# An antibody Fv against ribosomal protein uS17

A lysine on a loop of the target lies between the antibody's two chains, met by aromatic rings, a carboxylate and a backbone hydrogen bond. The target is small ribosomal subunit protein uS17 from Mycoplasma mobile. All structures and binding outcomes here are computed predictions, and none comes from an assay.

Target: MQERINRRKALTGVVVSDKSSKTIVVAVDTFKKDPLYQKRFKSTKKFAAHDEKEEAQMGDIVKIVGTRPLSKTKFFRLEKIRQRAKEGKGSE

Starting Fv: VH: EVKLEESGGGLVQPGGSMKLSCVASGFTFEYKFMNWVRQSPEKGLDWVAEIRSKGLDYVTHYAESVKGRFTISRDDSKNSVYLQMNNLRPEDTGIYYCTPYSKRRSYWGQGTLVTVSA VL: DVVMTQTPLSLPVSLGDQASISCRSSQSLLDSDGNTNLHWFLQKPGQSPKLLIYKTSKRASGVPERFSGSGSGTDFTLKISRVEAEDLGVYFCSQISEESWTFGGGTKLEIK

Predicted complex (target, then binder):
């Protein structure tokens, strides 16, 4: 029996692109604190995440979790939409 | 309710300049990619330019026919996108729409008419 | 540069007819995940364009089931099973890529 202990990394961020099929780009902010500077510095990293059902859209706040590699650059999948972006009806 | 209102069009001579504006509301503007698309009887719908969100460093893309002459920009604090048009040609004549990219919906304004004629 | 060619340029119909509109791209629109970013818009008289079909076959919100899209690679079709008066106007296919957005020349659906 071979079962990996899988500590899935979970990240929360904002969807900055949904233009690719079944793929979202999520910007995740972290704040780093350096004792020498006395201030926190924002660090933003972008992650490609798989969105099989194409549920997320630009501006959504989402949770993504680590998954088996889906491509050379896609190691995350959409877990949950935490907050939907504001969007009204389109022009008719 | 989503609203997009283009403005700034008018009559201009060949070689002239003009700046179009678009004010948007009813969606989270700062997260959207914004586009200008123009329409004329001769060319139909003709994409002009795109500007991406702050999260993608405001990257721009242009149709080949307008590169070097047109500049797209945005002001997220005013929910506005702009198109600076220089060295205008008669073939730039048309109705100019601003429209956000959206995968499943469309949001278009009424357009603003640009006429480039001697 | 991707060129989108629509046929026919004009399509006269009677109400209740089926209608079929063709769109051909100069190069394959199939992406690496097996998906195709081919869209259809309708512009009714006096209005701005509206999205009807996205990603070849998916209906946009509020679009009736009488509209269907199909195709792959370079050849795409929009079908209307029973044309109604509200369907009249100009239909455009388009493709969206990371760096460009290209439209077909349009097909005017009009009453005989």
């Amino acid at each position: 029996m071979q079962e990996r202990i899988n500590r899935r990394k979970a990240l929360t961020g904002v969807v900055v692109s949904d233009k690719s099929s079944k793929t979202i780009v999520v910007a995740v902010d972290t704040f780093k604190k350096d004792p020498l500077y006395q201030k926190r510095f924002k660090s933003t990293k972008k992650f490609a995440a798989h969105d099989e059902k194409e549920e997320a859209q630009m501006g959504d706040i989402v949770k993504i979790v680590g998954t088996r590699p889906l491509s050379k650059t896609k190691f995350f999948r959409l877990e949950k939409i935490r907050q939907r972006a504001k969007e009204g009806k389109g022009s008719e | 309710e989503v609203k997009l209102e283009e403005s700034g069009g008018g009559l201009v001579q060949p070689g002239g300049s003009m700046k179009l504006s678009c004010v948007a509301s009813g969606f989270t503007f700062e997260y959207k990619f914004m586009n200008w698309v123009r329409q004329s009887p001769e060319k139909g719908l003709d994409w002009v330019a795109e500007i991406r969100s702050k999260g993608l460093d405001y990257v721009t893309h242009y149709a080949e026919s307008v590169k070097g002459r047109f500049t797209i920009s945005r002001d997220d604090s005013k929910n506005s996108v702009y198109l600076q048009m220089n060295n205008l040609r008669p073939e730039d004549t048309g109705i100019y729409y601003c429209t956000p990219y959206s995968k499943r919906r469309s949001y278009w304004g009424q357009g603003t008419l640009v006429t480039v004629s001697a | 540069d991707v060129v989108m060619t629509q046929t026919p340029l004009s399509l006269p119909v009677s109400l209740g007819d089926q209608a079929s509109i063709s769109c051909r791209s100069s190069q394959s629109l199939l992406d690496s995940d097996g998906n195709t970013n081919l869209h259809w818009f309708l512009q009714k008289p006096g209005q701005s364009p509206k999205l009807l079909i996205y990603k070849t076959s998916k209906r946009a919100s509020g679009v009736p089931e009488r509209f269907s899209g199909s195709g792959s690679g370079t050849d795409f079709t929009l079908k209307i099973s029973r044309v109604e008066a509200e369907d009249l106007g100009v239909y455009f296919c388009s493709q969206i890529s990371e760096e460009s957005w290209t439209f077909g020349g349009g097909t005017k659906l009009e009453i005989k």

Numbering is sequential along each chain, not by an antibody scheme. Residues marked heavy or light are the binder's, and unmarked ones are the target's. The lysine is Lys19, with Ser21 and Lys22 on the same loop and Met58, Glu54 and Glu87 elsewhere in the site. Each design is made from, and compared with, the best so far, called the working design.

Design 1. When you put heavy p.Ser102Tyr/p.Arg104Lys and light p.Asn35Asp/p.Asn37Met into the binder, predicted affinity rises. In CDR-H3, heavy Tyr102 hydrogen-bonds to Glu87, which the serine only grazed, and heavy Lys104 keeps the arginine's bond to the Glu54 backbone. In CDR-L1, light Asp35 still rests against Ser21 but adds a hydrogen bond to it and a salt bridge to Lys22. Light Met37, like its predecessor, just brushes Lys19 and Ser21. Longer reach and complementary charge plausibly help, though no single change can be credited. All four enter the working design.

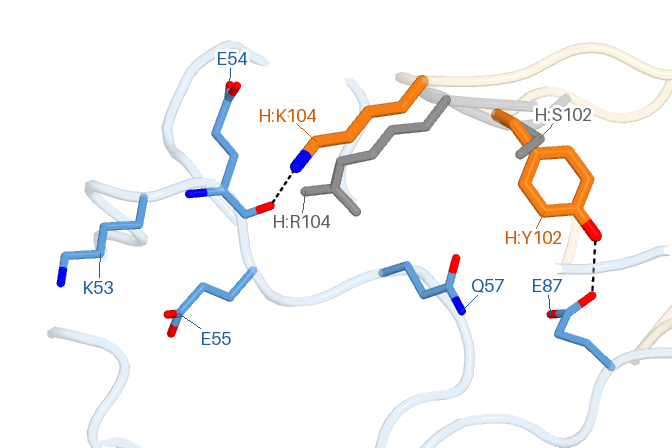
Heavy p.Ser102Tyr/p.Arg104Lys near Glu54, Gln57 and Glu87, with old side chains gray, new ones orange and target residues blue. These views use one predicted model apiece and draw its polar contacts as dashes; only those that persist from model to model count as bonds in the text.

Design 2. When heavy p.Tyr101Phe is modeled, the complex is greatly destabilized. This CDR-H3 tyrosine packs against Lys19 and Met58, and the variant cannot be placed reliably on the target. Phenylalanine keeps the ring, so packing does not explain the loss. The hydroxyl may have a polar or loop-shaping role.

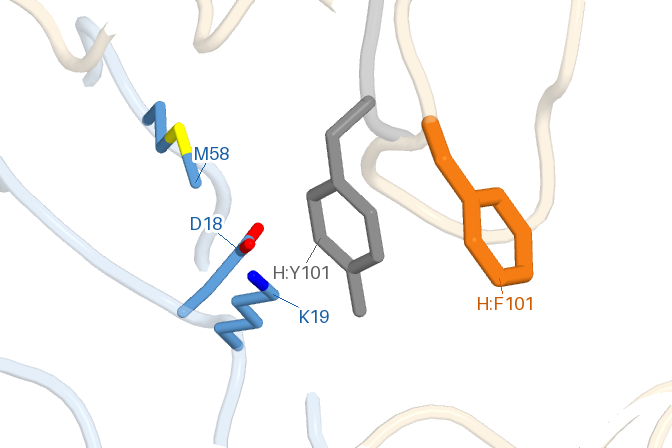
Heavy p.Tyr101Phe, laid onto the earlier pose, beside Asp18, Lys19 and Met58.

Design 3. Summary for heavy p.Arg105Lys/p.Tyr107Gly and light p.Asp31Asn/p.Asp33Thr: a large predicted setback. In the working design, heavy Arg105 hydrogen-bonds to Gln57, light Asp33 pairs with Lys74, light Asp31 grazes Ser21, and heavy Tyr107 has no lasting contact. No dependable pose emerges. Removing two acids near a basic surface may cost attraction, and glycine may loosen CDR-H3.

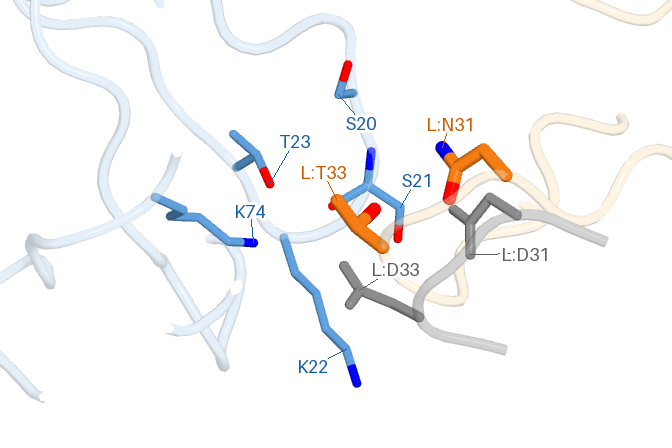
Light p.Asp31Asn/p.Asp33Thr, laid onto the earlier pose, near Ser21, Lys22 and Lys74.

Design 4. Where light p.Glu99Asp is made, predicted affinity is roughly preserved. Neither acid at this CDR-L3 position holds the target, which probably explains the tolerance. Elsewhere, heavy Glu1 gains a backbone bond to Lys89, while light Asp33 lets go of Lys74 and light Glu98 of Ser20. The change is not kept.

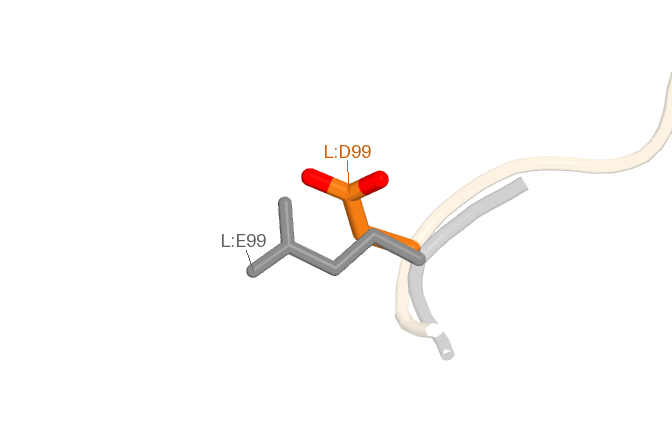
Light p.Glu99Asp, with no target residue near enough to draw.

Design 5. The verdict on heavy p.Phe33Val, as computed, is strongly detrimental. The CDR-H1 phenylalanine lies against Ser17, Lys19 and Met58, and with valine the binding mode becomes uncertain. A short, branched side chain probably cannot cover the surface that the ring spans.

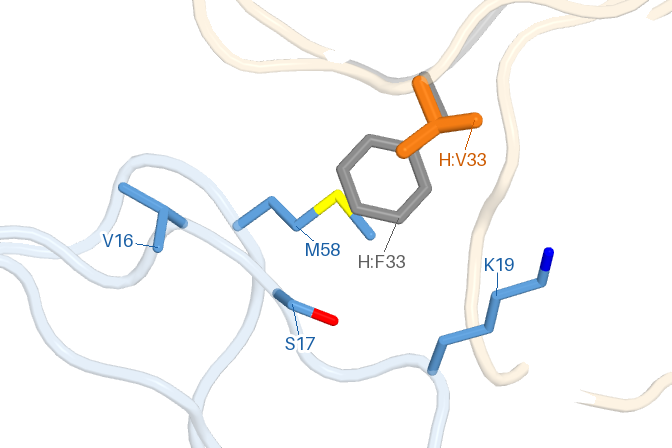
Heavy p.Phe33Val, laid onto the earlier pose, facing Ser17, Lys19 and Met58.

Design 6. After light p.Ile96Tyr, the binder shows a predicted loss in affinity relative to the working design. Both side chains pack on Lys19 from CDR-L3, so the ring adds no new partner, while heavy Thr28 loses its backbone bond to Lys86. The extra bulk may shift how the Fv sits.

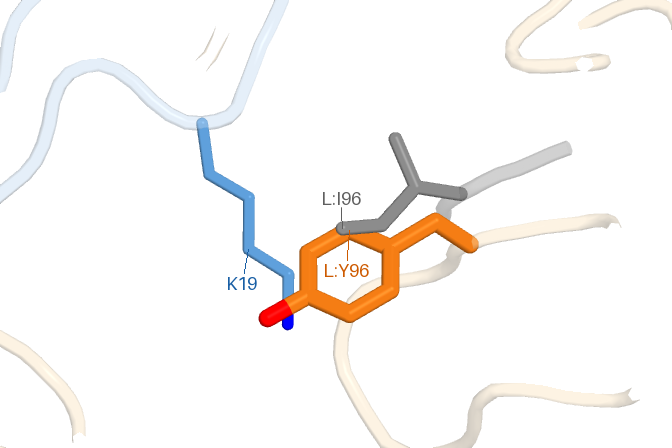
Light p.Ile96Tyr next to Lys19.

Design 7. When you put heavy p.Arg52Tyr/p.Leu56Trp and light p.Lys55Tyr/p.Ile96Asn into the binder, predicted affinity falls sharply. Replacing heavy Arg52 removes a like charge near Lys19. However, heavy Leu56 had packed on Val16 and Lys46, light Ile96 on Lys19, and light Lys55 had bonded to Ser21 and formed a salt bridge with Glu54. With no trustworthy pose, one can only infer that disturbing these outweighs any relief of repulsion.

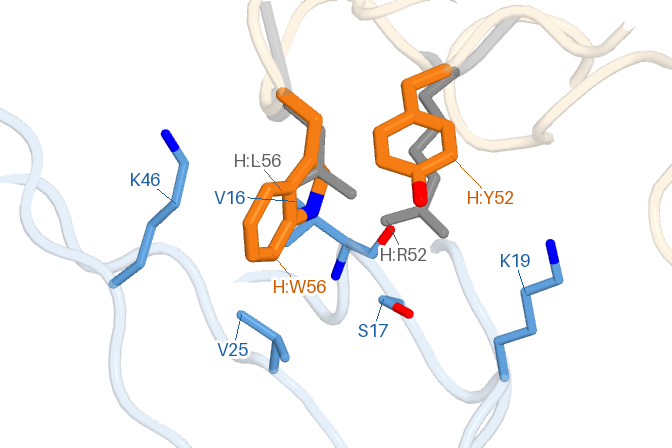
Heavy p.Arg52Tyr/p.Leu56Trp, laid onto the earlier pose, near Val16, Lys19 and Lys46.

Design 8. When heavy p.Tyr31Leu/p.Lys32Leu/p.Tyr107Gln and light p.Lys55Ser are modeled, the complex is severely destabilized. Heavy Tyr31 had covered Val14 and Gly59, and heavy Lys32 had bound Glu87 and the Met58 backbone. Heavy Tyr107 had no stable partner. The new pose is unresolved, but neutral replacements for heavy Lys32 and light Lys55 cannot form salt bridges to Glu87 and Glu54, a likely part of the cost.

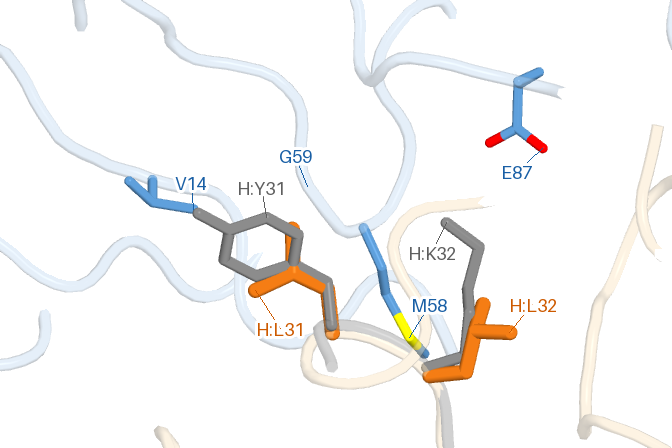
Heavy p.Tyr31Leu/p.Lys32Leu, laid onto the earlier pose, by Val14, Met58, Gly59 and Glu87.

Design 9. Summary for heavy p.Arg52Gly/p.Ser53His/p.Tyr102Arg/p.Lys104Tyr: a predicted setback. Locally the chemistry looks suitable. Heavy Gly52 removes the like charge near Lys19, and heavy His53 packs on Val16 and bonds to its backbone, where serine scarcely reached. Heavy Arg102 turns a hydrogen bond with Glu87 into a salt bridge, and heavy Tyr104 packs on and bonds to Glu54. Yet heavy Asp57 loses its salt bridge to Lys46, and heavy Lys103 and light Lys55 stop packing on Glu54. The new contacts may come at the expense of established ones.

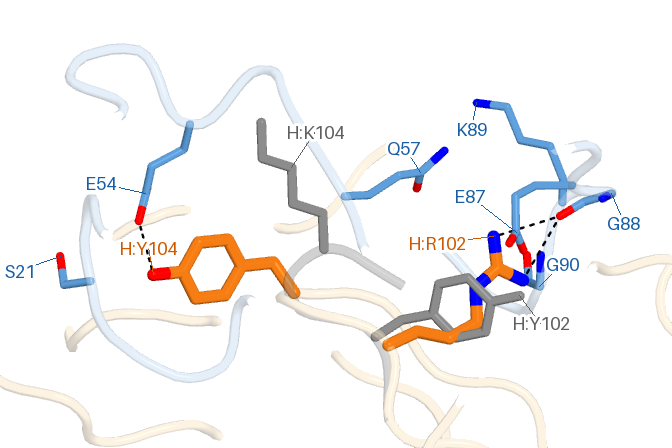
Heavy p.Tyr102Arg/p.Lys104Tyr near Glu54, Gln57 and Glu87.

Design 10. Where heavy p.Lys32Arg/p.Lys104Tyr/p.Arg105His and light p.Thr56Val are made, predicted affinity drops steeply. The three heavy residues had bonded to Met58 and Glu87, to Glu54, and to Gln57, respectively, while light Thr56 had no regular contact. The variant finds no convincing placement. Since heavy Tyr104 allows a pose in design 9, the other changes are suspect, including an arginine that keeps the lysine's charge but needs more room.

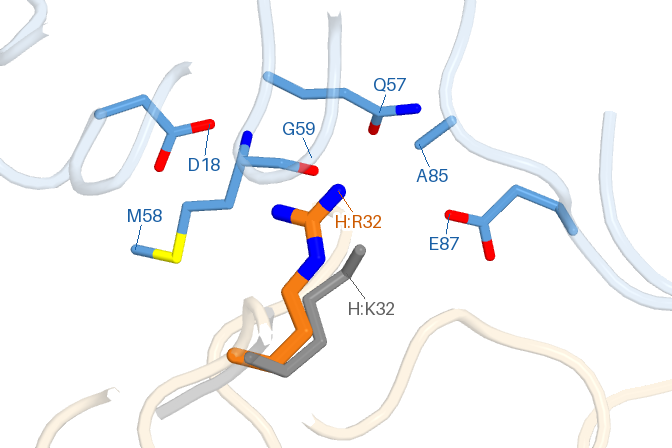
Heavy p.Lys32Arg, laid onto the earlier pose, near Met58, Gly59 and Glu87.

Design 11. The computed verdict on heavy p.Gly26Gln/p.Tyr31Asn/p.Phe33Tyr/p.Tyr102Arg is highly detrimental. Heavy Gly26 had made a backbone bond to Gly88, and the rings of heavy Tyr31 and Phe33 had supplied much of CDR-H1's packing. The docking is now uncertain. Heavy Arg102 can engage Glu87, as design 9 shows, so the remodeled CDR-H1 is the likelier cause.

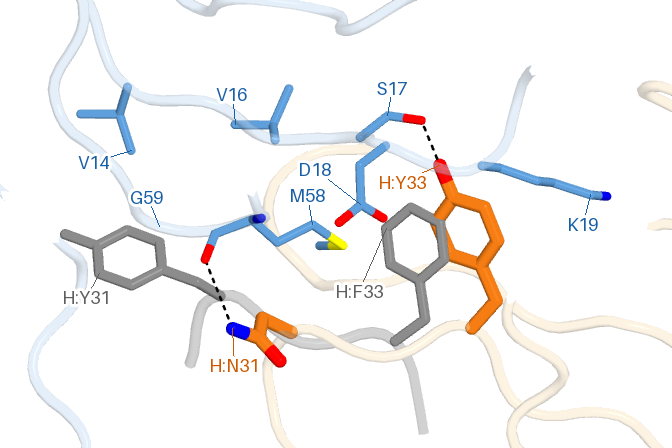
Heavy p.Tyr31Asn/p.Phe33Tyr near Val14, Ser17, Lys19 and Met58.

Design 12. After heavy p.Gly26Phe/p.Phe33Tyr/p.Asp57Tyr and light p.Ser97Gly, the binder shows a large predicted loss against the working design. Heavy Asp57 gives up the charge that paired with Lys46, and heavy Phe33 gains a hydroxyl at a packed surface. Heavy Gly26 and light Ser97 had bound Gly88 and Lys19 through their backbones, whose shape may alter when glycine is removed or introduced. No reliable pose separates these effects.

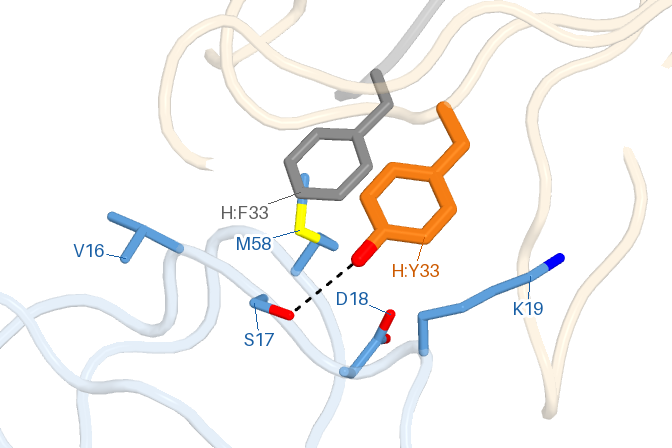
Heavy p.Phe33Tyr beside Ser17, Lys19 and Met58.

Design 13. When you put heavy p.Phe33Tyr/p.Tyr102Ser and light p.Asp35Ser/p.Ile96His into the binder, predicted affinity falls heavily. The serines give up the reach that served Glu87 and the charge that served Lys22, and histidine replaces an aliphatic partner of Lys19. The pose is again unsettled. Heavy Tyr33 recurs here, suggesting that its hydroxyl is unwelcome, but it is never tested alone.

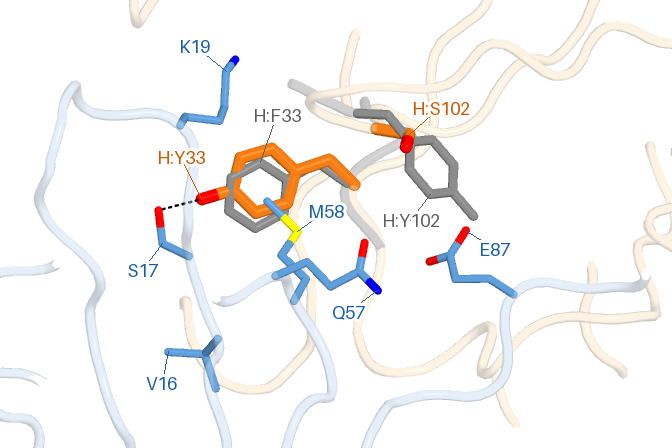
Heavy p.Phe33Tyr/p.Tyr102Ser near Lys19, Met58 and Glu87.

Design 14. When heavy p.Lys104His is modeled, the complex is strongly destabilized. The lysine had bonded to the Glu54 backbone, and histidine yields no credible pose. Arginine, lysine and tyrosine all reach Glu54 from here, so histidine may simply be too short.

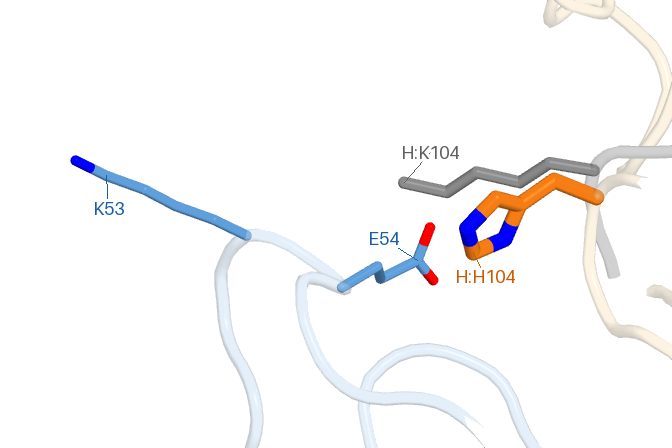
Heavy p.Lys104His near Lys53 and Glu54.

Design 15. Summary for light p.Thr36Ser: a predicted improvement. Neither residue at this CDR-L1 position steadily touches the target. Light Asp33 loses its salt bridge to Lys74, and light Asp35 its packing on Ser21, so the contacts do not explain the gain. Dropping a methyl group may let the loop settle differently. The change joins the working design.

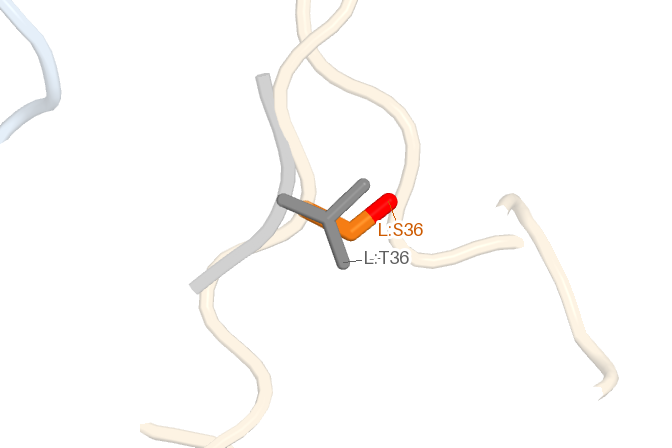
Light p.Thr36Ser, with no target residue within drawing range.

Design 16. Where heavy p.Phe33Leu/p.Leu56Ile/p.Tyr101Trp and light p.Glu98Gly are made, predicted affinity plunges. Both rings against Lys19 and Met58 are replaced, one by a smaller group and one by a larger. The side chain against Val16 and Lys46 changes its branching, and the one bonded to Ser20 disappears. No clear pose remains, perhaps because this surface needs shape as well as hydrophobicity.

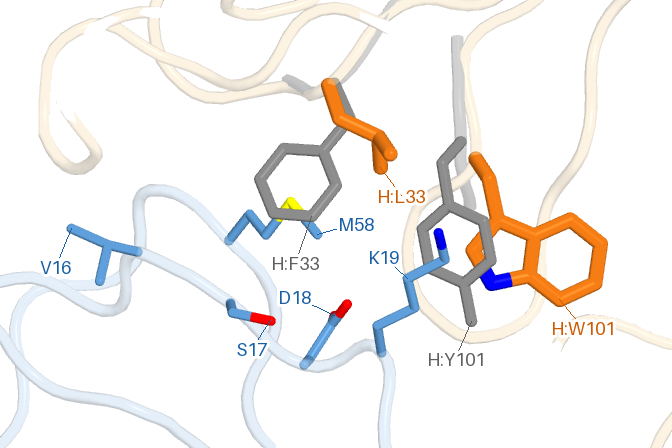
Heavy p.Phe33Leu/p.Tyr101Trp, laid onto the earlier pose, around Ser17, Lys19 and Met58.

The best overall is design 15, which carries heavy p.Ser102Tyr/p.Arg104Lys and light p.Asn35Asp/p.Thr36Ser/p.Asn37Met. It is predicted to bind far better than the starting Fv, with moderate confidence in the modeled interface.

Final Fv: VH: EVKLEESGGGLVQPGGSMKLSCVASGFTFEYKFMNWVRQSPEKGLDWVAEIRSKGLDYVTHYAESVKGRFTISRDDSKNSVYLQMNNLRPEDTGIYYCTPYYKKRSYWGQGTLVTVSA VL: DVVMTQTPLSLPVSLGDQASISCRSSQSLLDSDGDSMLHWFLQKPGQSPKLLIYKTSKRASGVPERFSGSGSGTDFTLKISRVEAEDLGVYFCSQISEESWTFGGGTKLEIK

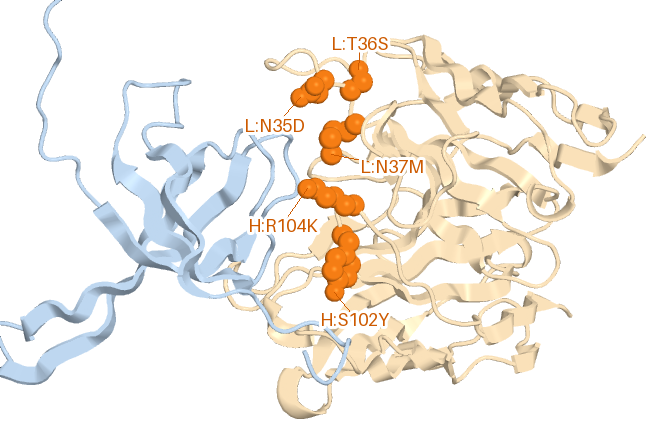
The whole final complex, with the target pale blue, the binder pale orange and side chains that differ from the start as orange spheres.

The predictions favor a closely fitted core at Lys19 and Met58, formed by phenylalanine at heavy 33 and tyrosine at heavy 101. Lys19 also takes a salt bridge from heavy Glu50, packing from light Ile96 and a backbone bond from light Ser97. Alongside, heavy Tyr31 and Leu56 cover Val14 and Val16, and the backbones of heavy Gly26 and Thr28 hold Gly88 and Lys86.

Around this core, the models favor matched charges: aspartates at light 35 and heavy 57 for Lys22 and Lys46, lysines at heavy 103 and light 55 for Glu54, and lysine at heavy 32 for Glu87. Long hydrogen-bond donors suit heavy 102 and 104, and serine is preferred to threonine at light 36. The predictions argue against altering either core ring, putting tyrosine at light 96 or placing histidine at heavy 104. Neutralizing the paired charges also looks unfavorable, though that evidence comes only from combined changes.